# Antibody replacements against a YutD family protein

The target, a YutD family protein from the Terrabacteria group: MIIVNGKVFELVKEYREAFNEQVFREKYTEALDKYDVIVGDISSNILRLKGFTTKDPTSPNYVKNIPDYINESCNYNCPYFILKRVKNNE

The starting Fv, with heavy (HC) and light (LC) chains each numbered sequentially: VH: QVQLVQSGAEVKKPGASVKVSCKASGYTFDKFDISWVRQAPGQGIEWMGWISPYLGLTNYAQKVQGRVTMTTDRSTSTAYMDLRSLRSDDTAVYYCARENTINSPDNEEAYGMDVWGQGTTVTVSS VL: DVVMTQSPLSLPVTLGQPASISCRSSQSLQDSSGNNYLNWFQQRPGQSPRRLIYKGTNRASGVPDRFSGSGSGTDFTLKISRVEAEDVGFYYCMQDFSTEKTFGGGTKVEIK

Co-folded model of the target and the binder:
Amino acid sequence: MIIVNGKVFELVKEYREAFNEQVFREKYTEALDKYDVIVGDISSNILRLKGFTTKDPTSPNYVKNIPDYINESCNYNCPYFILKRVKNNE
Amino acid sequence: QVQLVQSGAEVKKPGASVKVSCKASGYTFDKFDISWVRQAPGQGIEWMGWISPYLGLTNYAQKVQGRVTMTTDRSTSTAYMDLRSLRSDDTAVYYCARENTINSPDNEEAYGMDVWGQGTTVTVSS
Amino acid sequence: DVVMTQSPLSLPVTLGQPASISCRSSQSLQDSSGNNYLNWFQQRPGQSPRRLIYKGTNRASGVPDRFSGSGSGTDFTLKISRVEAEDVGFYYCMQDFSTEKTFGGGTKVEIK
Repeated sequence: MIIVNGKVFELVKEYREAFNEQVFREKYTEALDKYDVIVGDISSNILRLKGFTTKDPTSPNYVKNIPDYINESCNYNCPYFILKRVKNNE
Repeated sequence: QVQLVQSGAEVKKPGASVKVSCKASGYTFDKFDISWVRQAPGQGIEWMGWISPYLGLTNYAQKVQGRVTMTTDRSTSTAYMDLRSLRSDDTAVYYCARENTINSPDNEEAYGMDVWGQGTTVTVSS
Repeated sequence: DVVMTQSPLSLPVTLGQPASISCRSSQSLQDSSGNNYLNWFQQRPGQSPRRLIYKGTNRASGVPDRFSGSGSGTDFTLKISRVEAEDVGFYYCMQDFSTEKTFGGGTKVEIK
């Protein structure tokens, strides 16, 4: 479980050791607060974070767009991870 | 004990579809992907794609893109692979395999395709 | 596509003697942390594949210590230090570095 800014996340997919908790905390911003899924990718040695949602199929950030994001926006064999928000209980 | 148990052998005609099931037990189904591969008689192994049950995400090999659909039923811990528009060269043994892409010091051995189903023979002939 | 090339295609061995199988990839399978995304599988006659080695060198649980993996980057080797009768079958390398996983063509191990 990962806790950042009072929010709890679970790592649900990691490709090529992409996830570093400290770097994730450093890159996390309040702009991501409205999303329940976060994709991180490492392109040109820089971690990028993008928020996705499970709740609105019409959103350009709907979770079914994650594979297209990775394939189009990541470099070939880009390391990436996916976090899912879990209940905020405390 | 971790197990993947697949549905039985199928004989199909060209143009038909086949749906192979893969029932998982002995682990938390949502924590791992299921990959599907096939092996034609006397030949090597070809990866077909994976499905991630937790978010319903799929990634298909380009060779079968458009003809394959992978699904899960999380309530029964079962994965399905539906291959349509069958041809004679789809004759193969189809396997499901559990896959973990998360590197974890606590369970590093689970990484990759660590557990395989027994295989399902699909024969496509006139 | 990452192309995986195995050699030899057929490997007749004498019981108790060592065996060595080579796997070469068309591009590096090593990440920036030094992990090599190369796996070895054994398929005994009439059985599904069984994982022997993961991440290039790590022996899976229940795999005898006569099996070892070595190599990095593009060149990998599976060794059997003393071949036993139960080792007959096909051996496959597989890369999971890229999103499209690919297998080597296989090596048939048989007893002379």

All structures and binding outcomes here were predicted computationally, and none was measured.

## 1. HC 52 and LC 33

The first variant replaced HC S with L at position 52 and LC S with N at position 33. HC S52 had no stable contact, and LC S33 grazed target E17. Per the model, the pair probably raised affinity, and it became the running best. HC L52 rested against target K13, perhaps covering its hydrocarbon stem, while LC N33 remained peripheral.

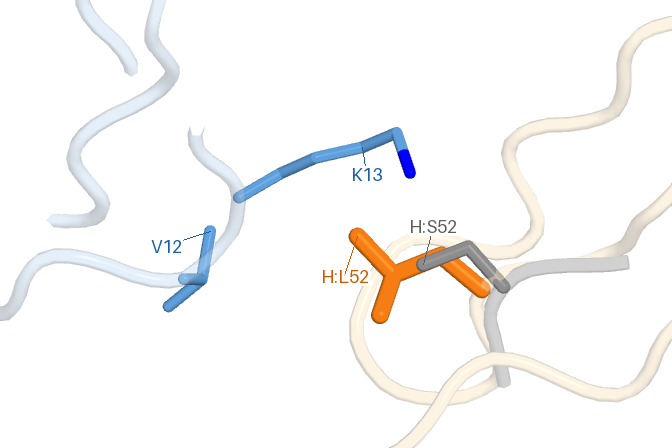
HC S (gray) to L (orange) at position 52 is shown with target V12 and K13 (blue). Throughout, dashed lines are the polar contacts of just the one model drawn; the description keeps to bonds found in a majority of the models.

## 2. HC 31 and 50

The HC replacements were K to R at position 31, which formed a salt bridge with target E10, and W to R at position 50, which lay against target K13. The predicted outcome for engagement was a loss, and neither was kept. The bridge survived, but HC R50 placed a positive charge beside target K13, suggesting repulsion.

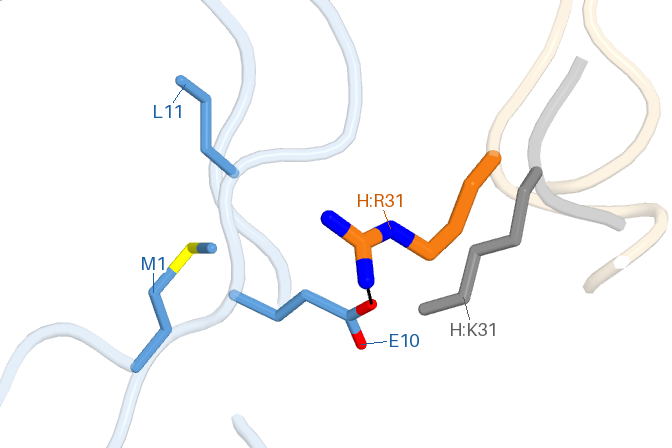
HC K to R at position 31 is shown with target E10 and L11.

## 3. HC 54 and 57

HC Y to N at position 54 accompanied HC L to G at position 57. The tyrosine had touched target V12 and K84, and the leucine target I66 and P67. The modelled grip was far looser, and the variant was dropped. It could not be placed reliably, so lost nonpolar contact was only a possible cause.

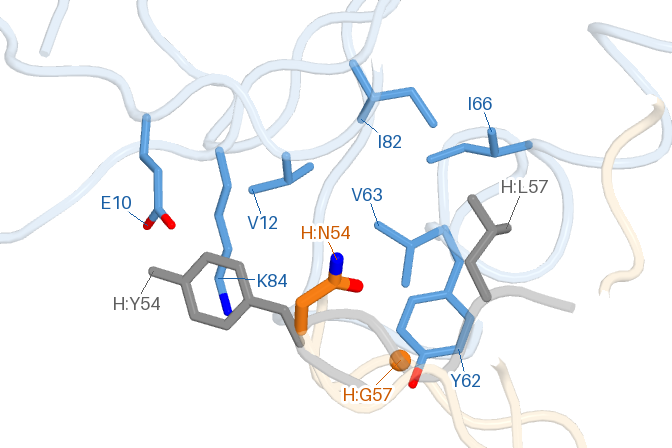
HC Y to N at position 54 and L to G at position 57 appear with target V12, I66 and K84.

## 4. HC 52 and 101, LC 35

This variant combined HC L to Y at position 52, HC T to F at position 101 and LC N to Q at position 35. The old residues had contacted target K13, the E14 backbone and E17, respectively. Per the model, affinity probably fell sharply, and the running best stood. No dependable structure emerged to explain why.

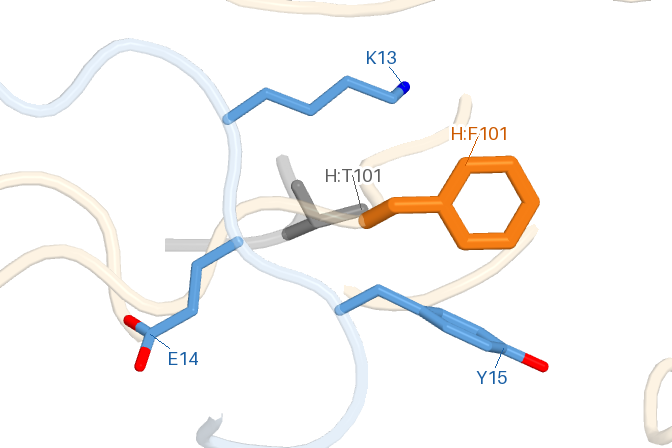
HC T to F at position 101 is shown with target K13, E14 and Y15.

## 5. LC 37

LC Y to Q at position 37 replaced a ring lying against target R16. The computed outcome for engagement was a loss, so tyrosine stayed. Glutamine only brushed target E17. A new hydrogen bond from LC N33 to that residue apparently did not make up for the ring.

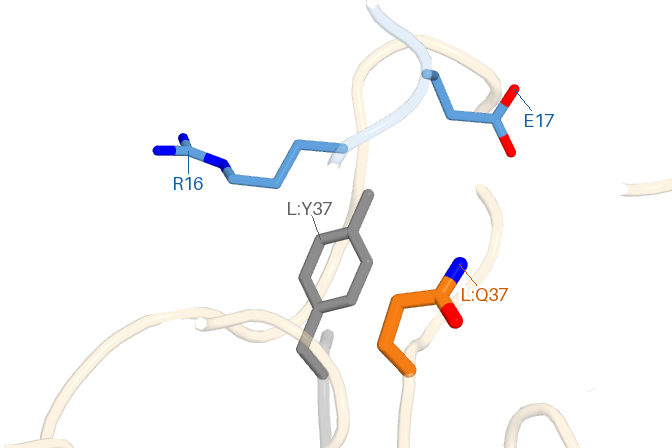
LC Y to Q at position 37 appears with target R16 and E17.

## 6. HC 57

HC L to I at position 57 altered a residue touching target I66 and P67. The predicted grip was tighter, giving a new running best. Isoleucine met target V63 and I66, and its branch nearer the backbone may have fitted this nonpolar helical patch better.

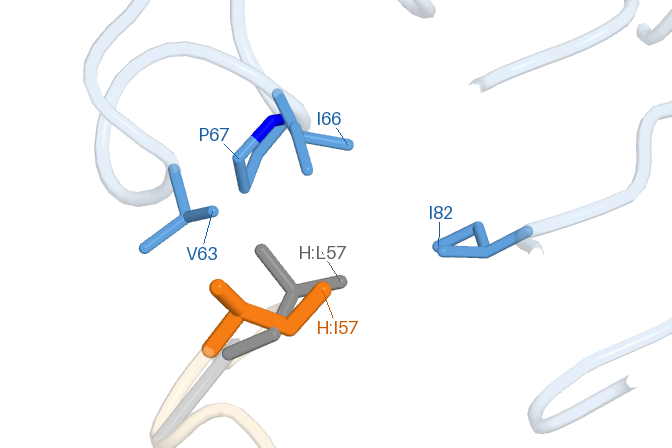
HC L to I at position 57 appears with target V63, I66 and P67.

## 7. HC 101 and LC 99

HC T to P at position 101 accompanied LC T to Y at position 99. The HC threonine had hydrogen-bonded to the target E14 backbone, and the LC threonine had contacted target Y15 and N77. Per the model, affinity probably rose, and both were kept.

HC P101 touched target K13 and bonded backbone to backbone with target E14. LC Y99 spread across target Y15, I70, N71, N77 and Y80 and hydrogen-bonded to the target C78 backbone. Either a stiffer loop or broader aromatic contact could have contributed.

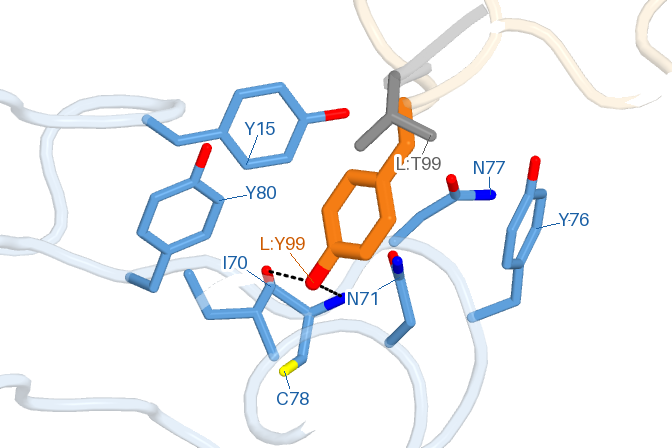
LC T to Y at position 99 appears with target Y15, I70, N77 and Y80.

## 8. LC 33 and 99

The LC replacements were N to K at position 33, which grazed target E17, and Y to L at position 99, which spanned the patch around target Y15. The predicted outcome was a loss of engagement, and both were discarded. LC K33 bonded to the target E17 backbone, but LC L99 reached only target Y15 and N77, plausibly covering too little surface.

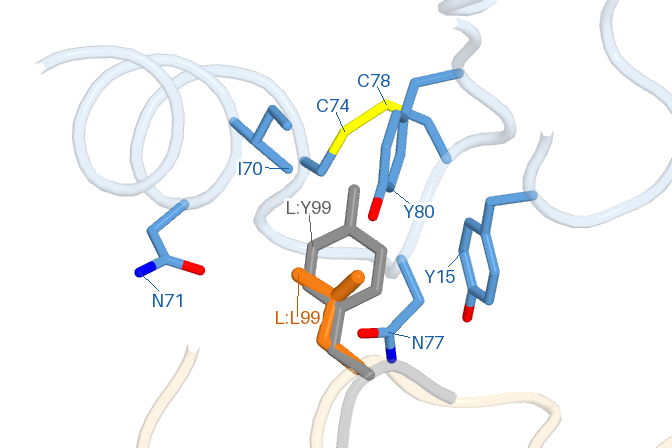
LC Y to L at position 99 appears with target Y15, I70, N77 and Y80.

## 9. HC 111 and LC 98

HC Y to P at position 111, which lacked stable contact, accompanied LC S to T at position 98, whose backbone bonded to target Y15. The modelled grip was about as tight as before, and the running best stood. HC P111 remained unengaged. LC T98 kept the bond and touched target N77, perhaps offsetting hydrogen bonds lost elsewhere.

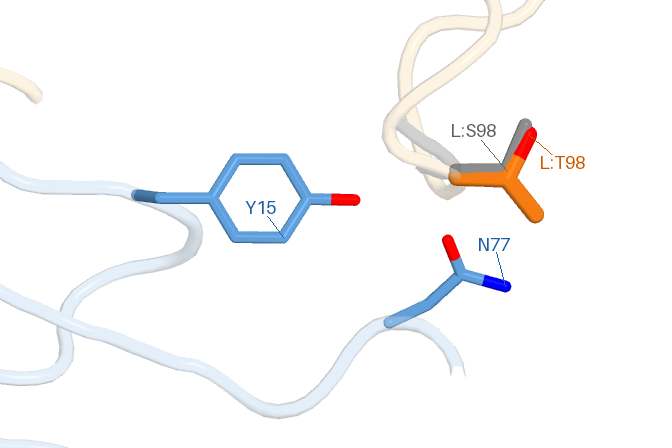
LC S to T at position 98 appears with target Y15 and N77.

## 10. HC 33

HC D to Y at position 33 replaced the salt-bridge partner of target K13. Per the model, this probably lowered affinity greatly, so aspartate stayed. Tyrosine still touched the lysine but could not balance its charge, suggesting that the ion pair mattered.

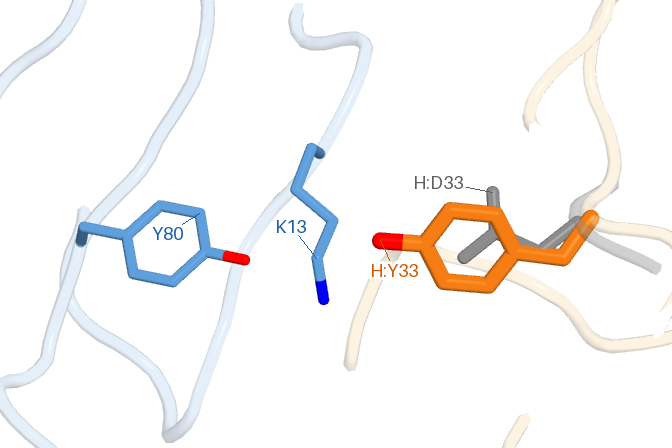
HC D to Y at position 33 appears with target K13 and Y80.

## 11. HC 55 and 101

The HC replacements were L to F at position 55, which touched target V37 and K84, and P to F at position 101, which engaged target K13 and E14. The computed outcome was a large loss of engagement, and neither was kept. HC F55 met target V37, T54 and V63, HC F101 met target V12, and HC Y54 lost target E10 and V12. The bulkier rings may have displaced the loops.

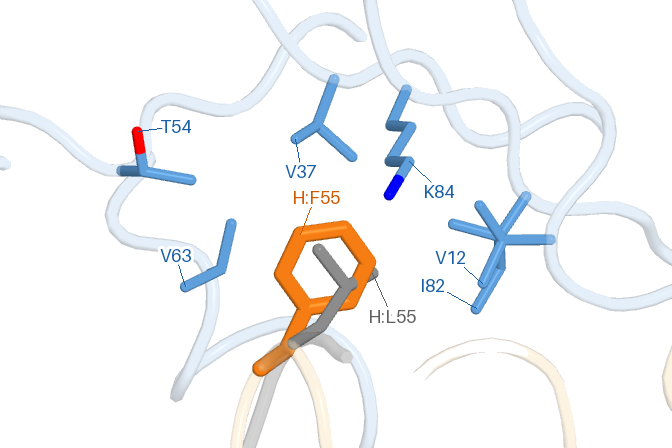
HC L to F at position 55 appears with target V37, T54, V63 and K84.

## 12. HC 54, 103 and 105

This variant combined HC Y to E at position 54, N to Y at position 103 and P to S at position 105. HC Y54 had contacted target E10, V12 and K84, HC N103 had hydrogen-bonded to target E17, and HC P105 had no lasting contact. The predicted grip was tighter, and the variant became the running best.

HC E54 formed a salt bridge with target K84. HC Y103 lay along target E14, R16 and E17, and both it and HC S104 hydrogen-bonded to target E14, while HC S105 stayed unengaged. Charge pairing and closer loop contact may both have helped.

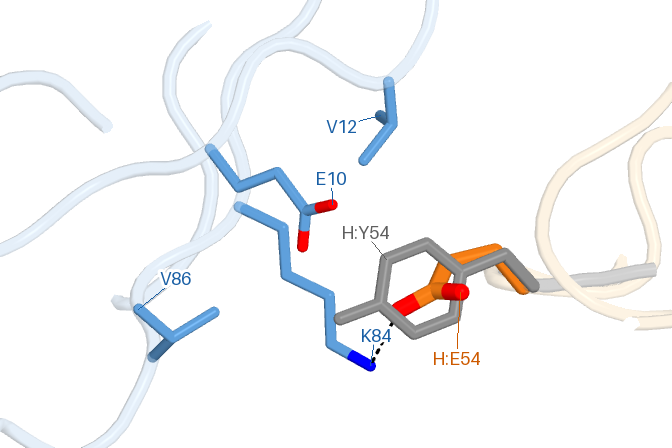
HC Y to E at position 54 appears with target E10, V12 and K84.

## 13. HC 33 and 102, LC 97

The replacements were HC D to G at position 33, HC I to N at position 102 and LC F to T at position 97. Aspartate had paired with target K13, isoleucine had touched target L11 and V12, and phenylalanine had engaged target Y15 and R16. Per the model, affinity probably dropped steeply, and none was kept. The binding geometry was uncertain, though removing a charge partner and nonpolar surface was a plausible cause.

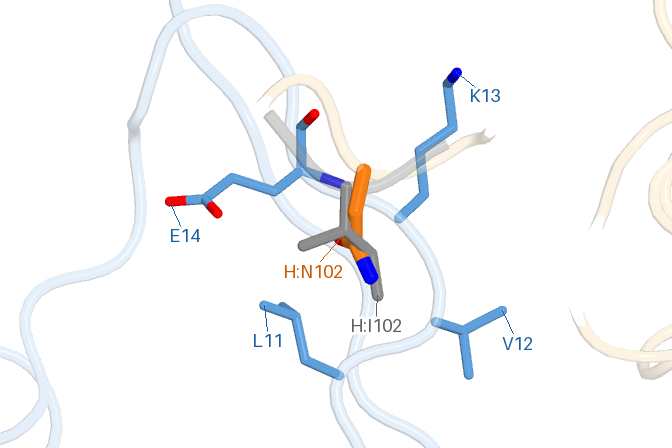
HC I to N at position 102 appears with target L11 and V12.

## 14. HC 57 and LC 97

HC I to R at position 57, which touched target V63, I66 and P67, accompanied LC F to L at position 97, which engaged target Y15 and R16. The predicted outcome was a large loss of engagement, leaving the running best unchanged. No trustworthy arrangement emerged, but charge on a nonpolar patch or the missing ring could have been responsible.

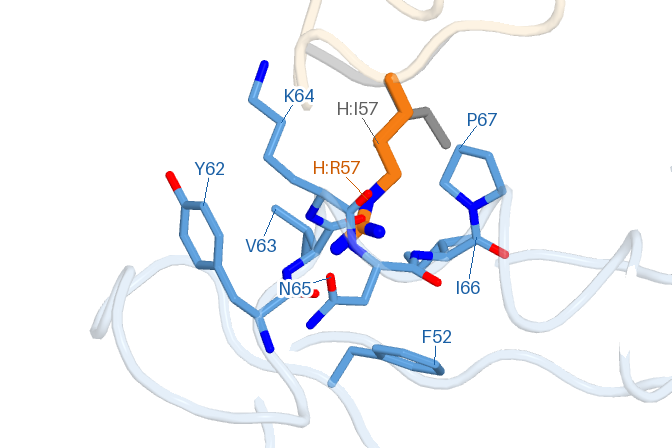
HC I to R at position 57 is overlaid on the earlier design's pose, with target V63, I66 and P67.

## 15. HC 104 and LC 37

HC S to E at position 104, which hydrogen-bonded to target E14, accompanied LC Y to L at position 37, which contacted target R16 and the E17 backbone. The modelled grip was far looser, and both were dropped. Neither new residue held a contact. Glutamate may have been repelled by target E14 and E17, and leucine may have lacked the ring's reach.

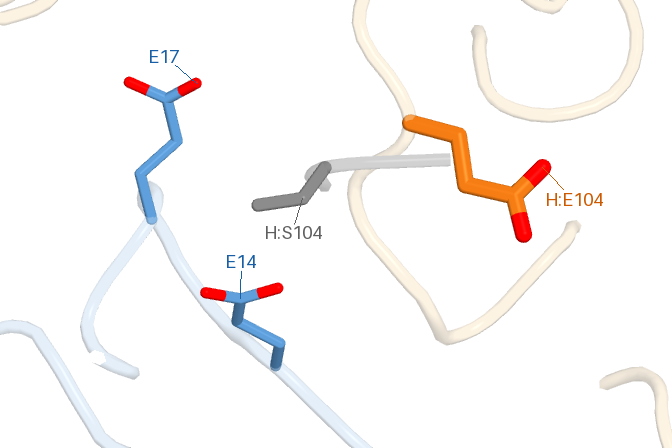
HC S to E at position 104 appears with target E14 and E17.

## 16. LC 31, 37 and 98

The LC replacements were D to E at position 31, near target E17; Y to R at position 37, which contacted target R16 and E17; and S to A at position 98, whose backbone bonded to target Y15. Per the model, affinity probably fell, and none was kept. LC E31 still faced a like charge, LC A98 only skimmed the target, and LC R37 disengaged, perhaps repelled by target R16.

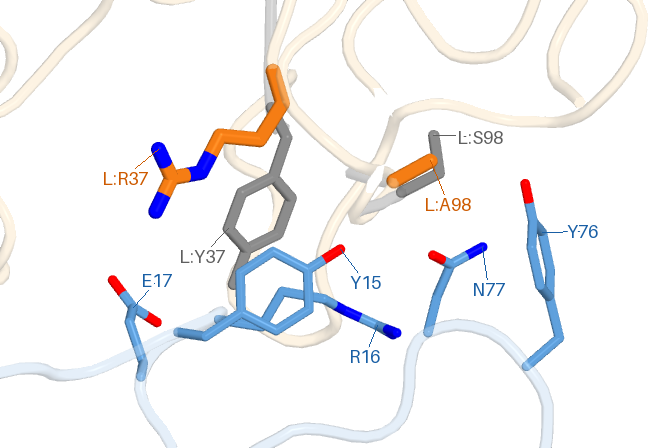
LC S to A at position 98 and Y to R at position 37 appear with target Y15, R16 and E17.

## The final design and what the predictions favored

Variant 12 was the best overall, with far better predicted binding than the start: VH: QVQLVQSGAEVKKPGASVKVSCKASGYTFDKFDISWVRQAPGQGIEWMGWILPELGITNYAQKVQGRVTMTTDRSTSTAYMDLRSLRSDDTAVYYCARENPIYSSDNEEAYGMDVWGQGTTVTVSS VL: DVVMTQSPLSLPVTLGQPASISCRSSQSLQDSNGNNYLNWFQQRPGQSPRRLIYKGTNRASGVPDRFSGSGSGTDFTLKISRVEAEDVGFYYCMQDFSYEKTFGGGTKVEIK

It carried the new residues HC L52, E54, I57, P101, Y103 and S105, and LC N33 and Y99.

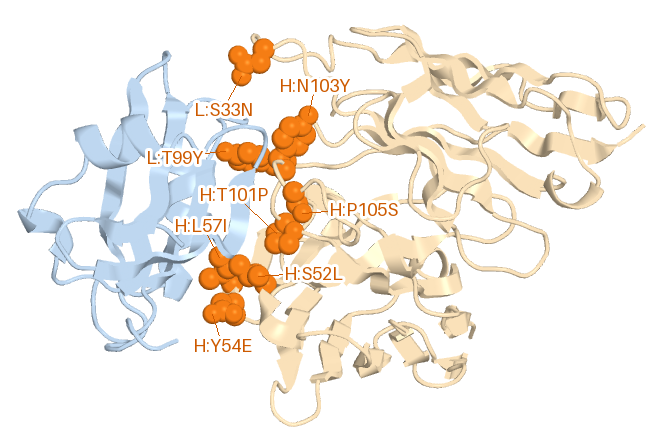
The final complex shows the target in pale blue, the binder in pale orange and the changed side chains as orange spheres.

The predictions favored a binder that followed the target from E10 to E17. Target K13 was best served by an acid at HC 33, with nonpolar cover from HC W50, L52 and P101. HC I102 covered target L11 and V12, HC 101, 103 and 104 hydrogen-bonded to target E14, and aromatic rings at HC 103, LC 37 and LC 97 lay against target R16. Elsewhere, the favored design offered tyrosine at LC 99 to the patch around target Y15, aliphatic side chains at HC 55 and 57 to target V37, V63 and I66, and an acid at HC 54 to target K84.

Single replacements argued most directly against giving up the HC 33 acid or the LC 37 ring. Combined variants suggested, less certainly, avoiding arginine at HC 50 or 57, phenylalanine at HC 55 or 101, glutamate at HC 104, and smaller side chains at HC 57, LC 97 or LC 99.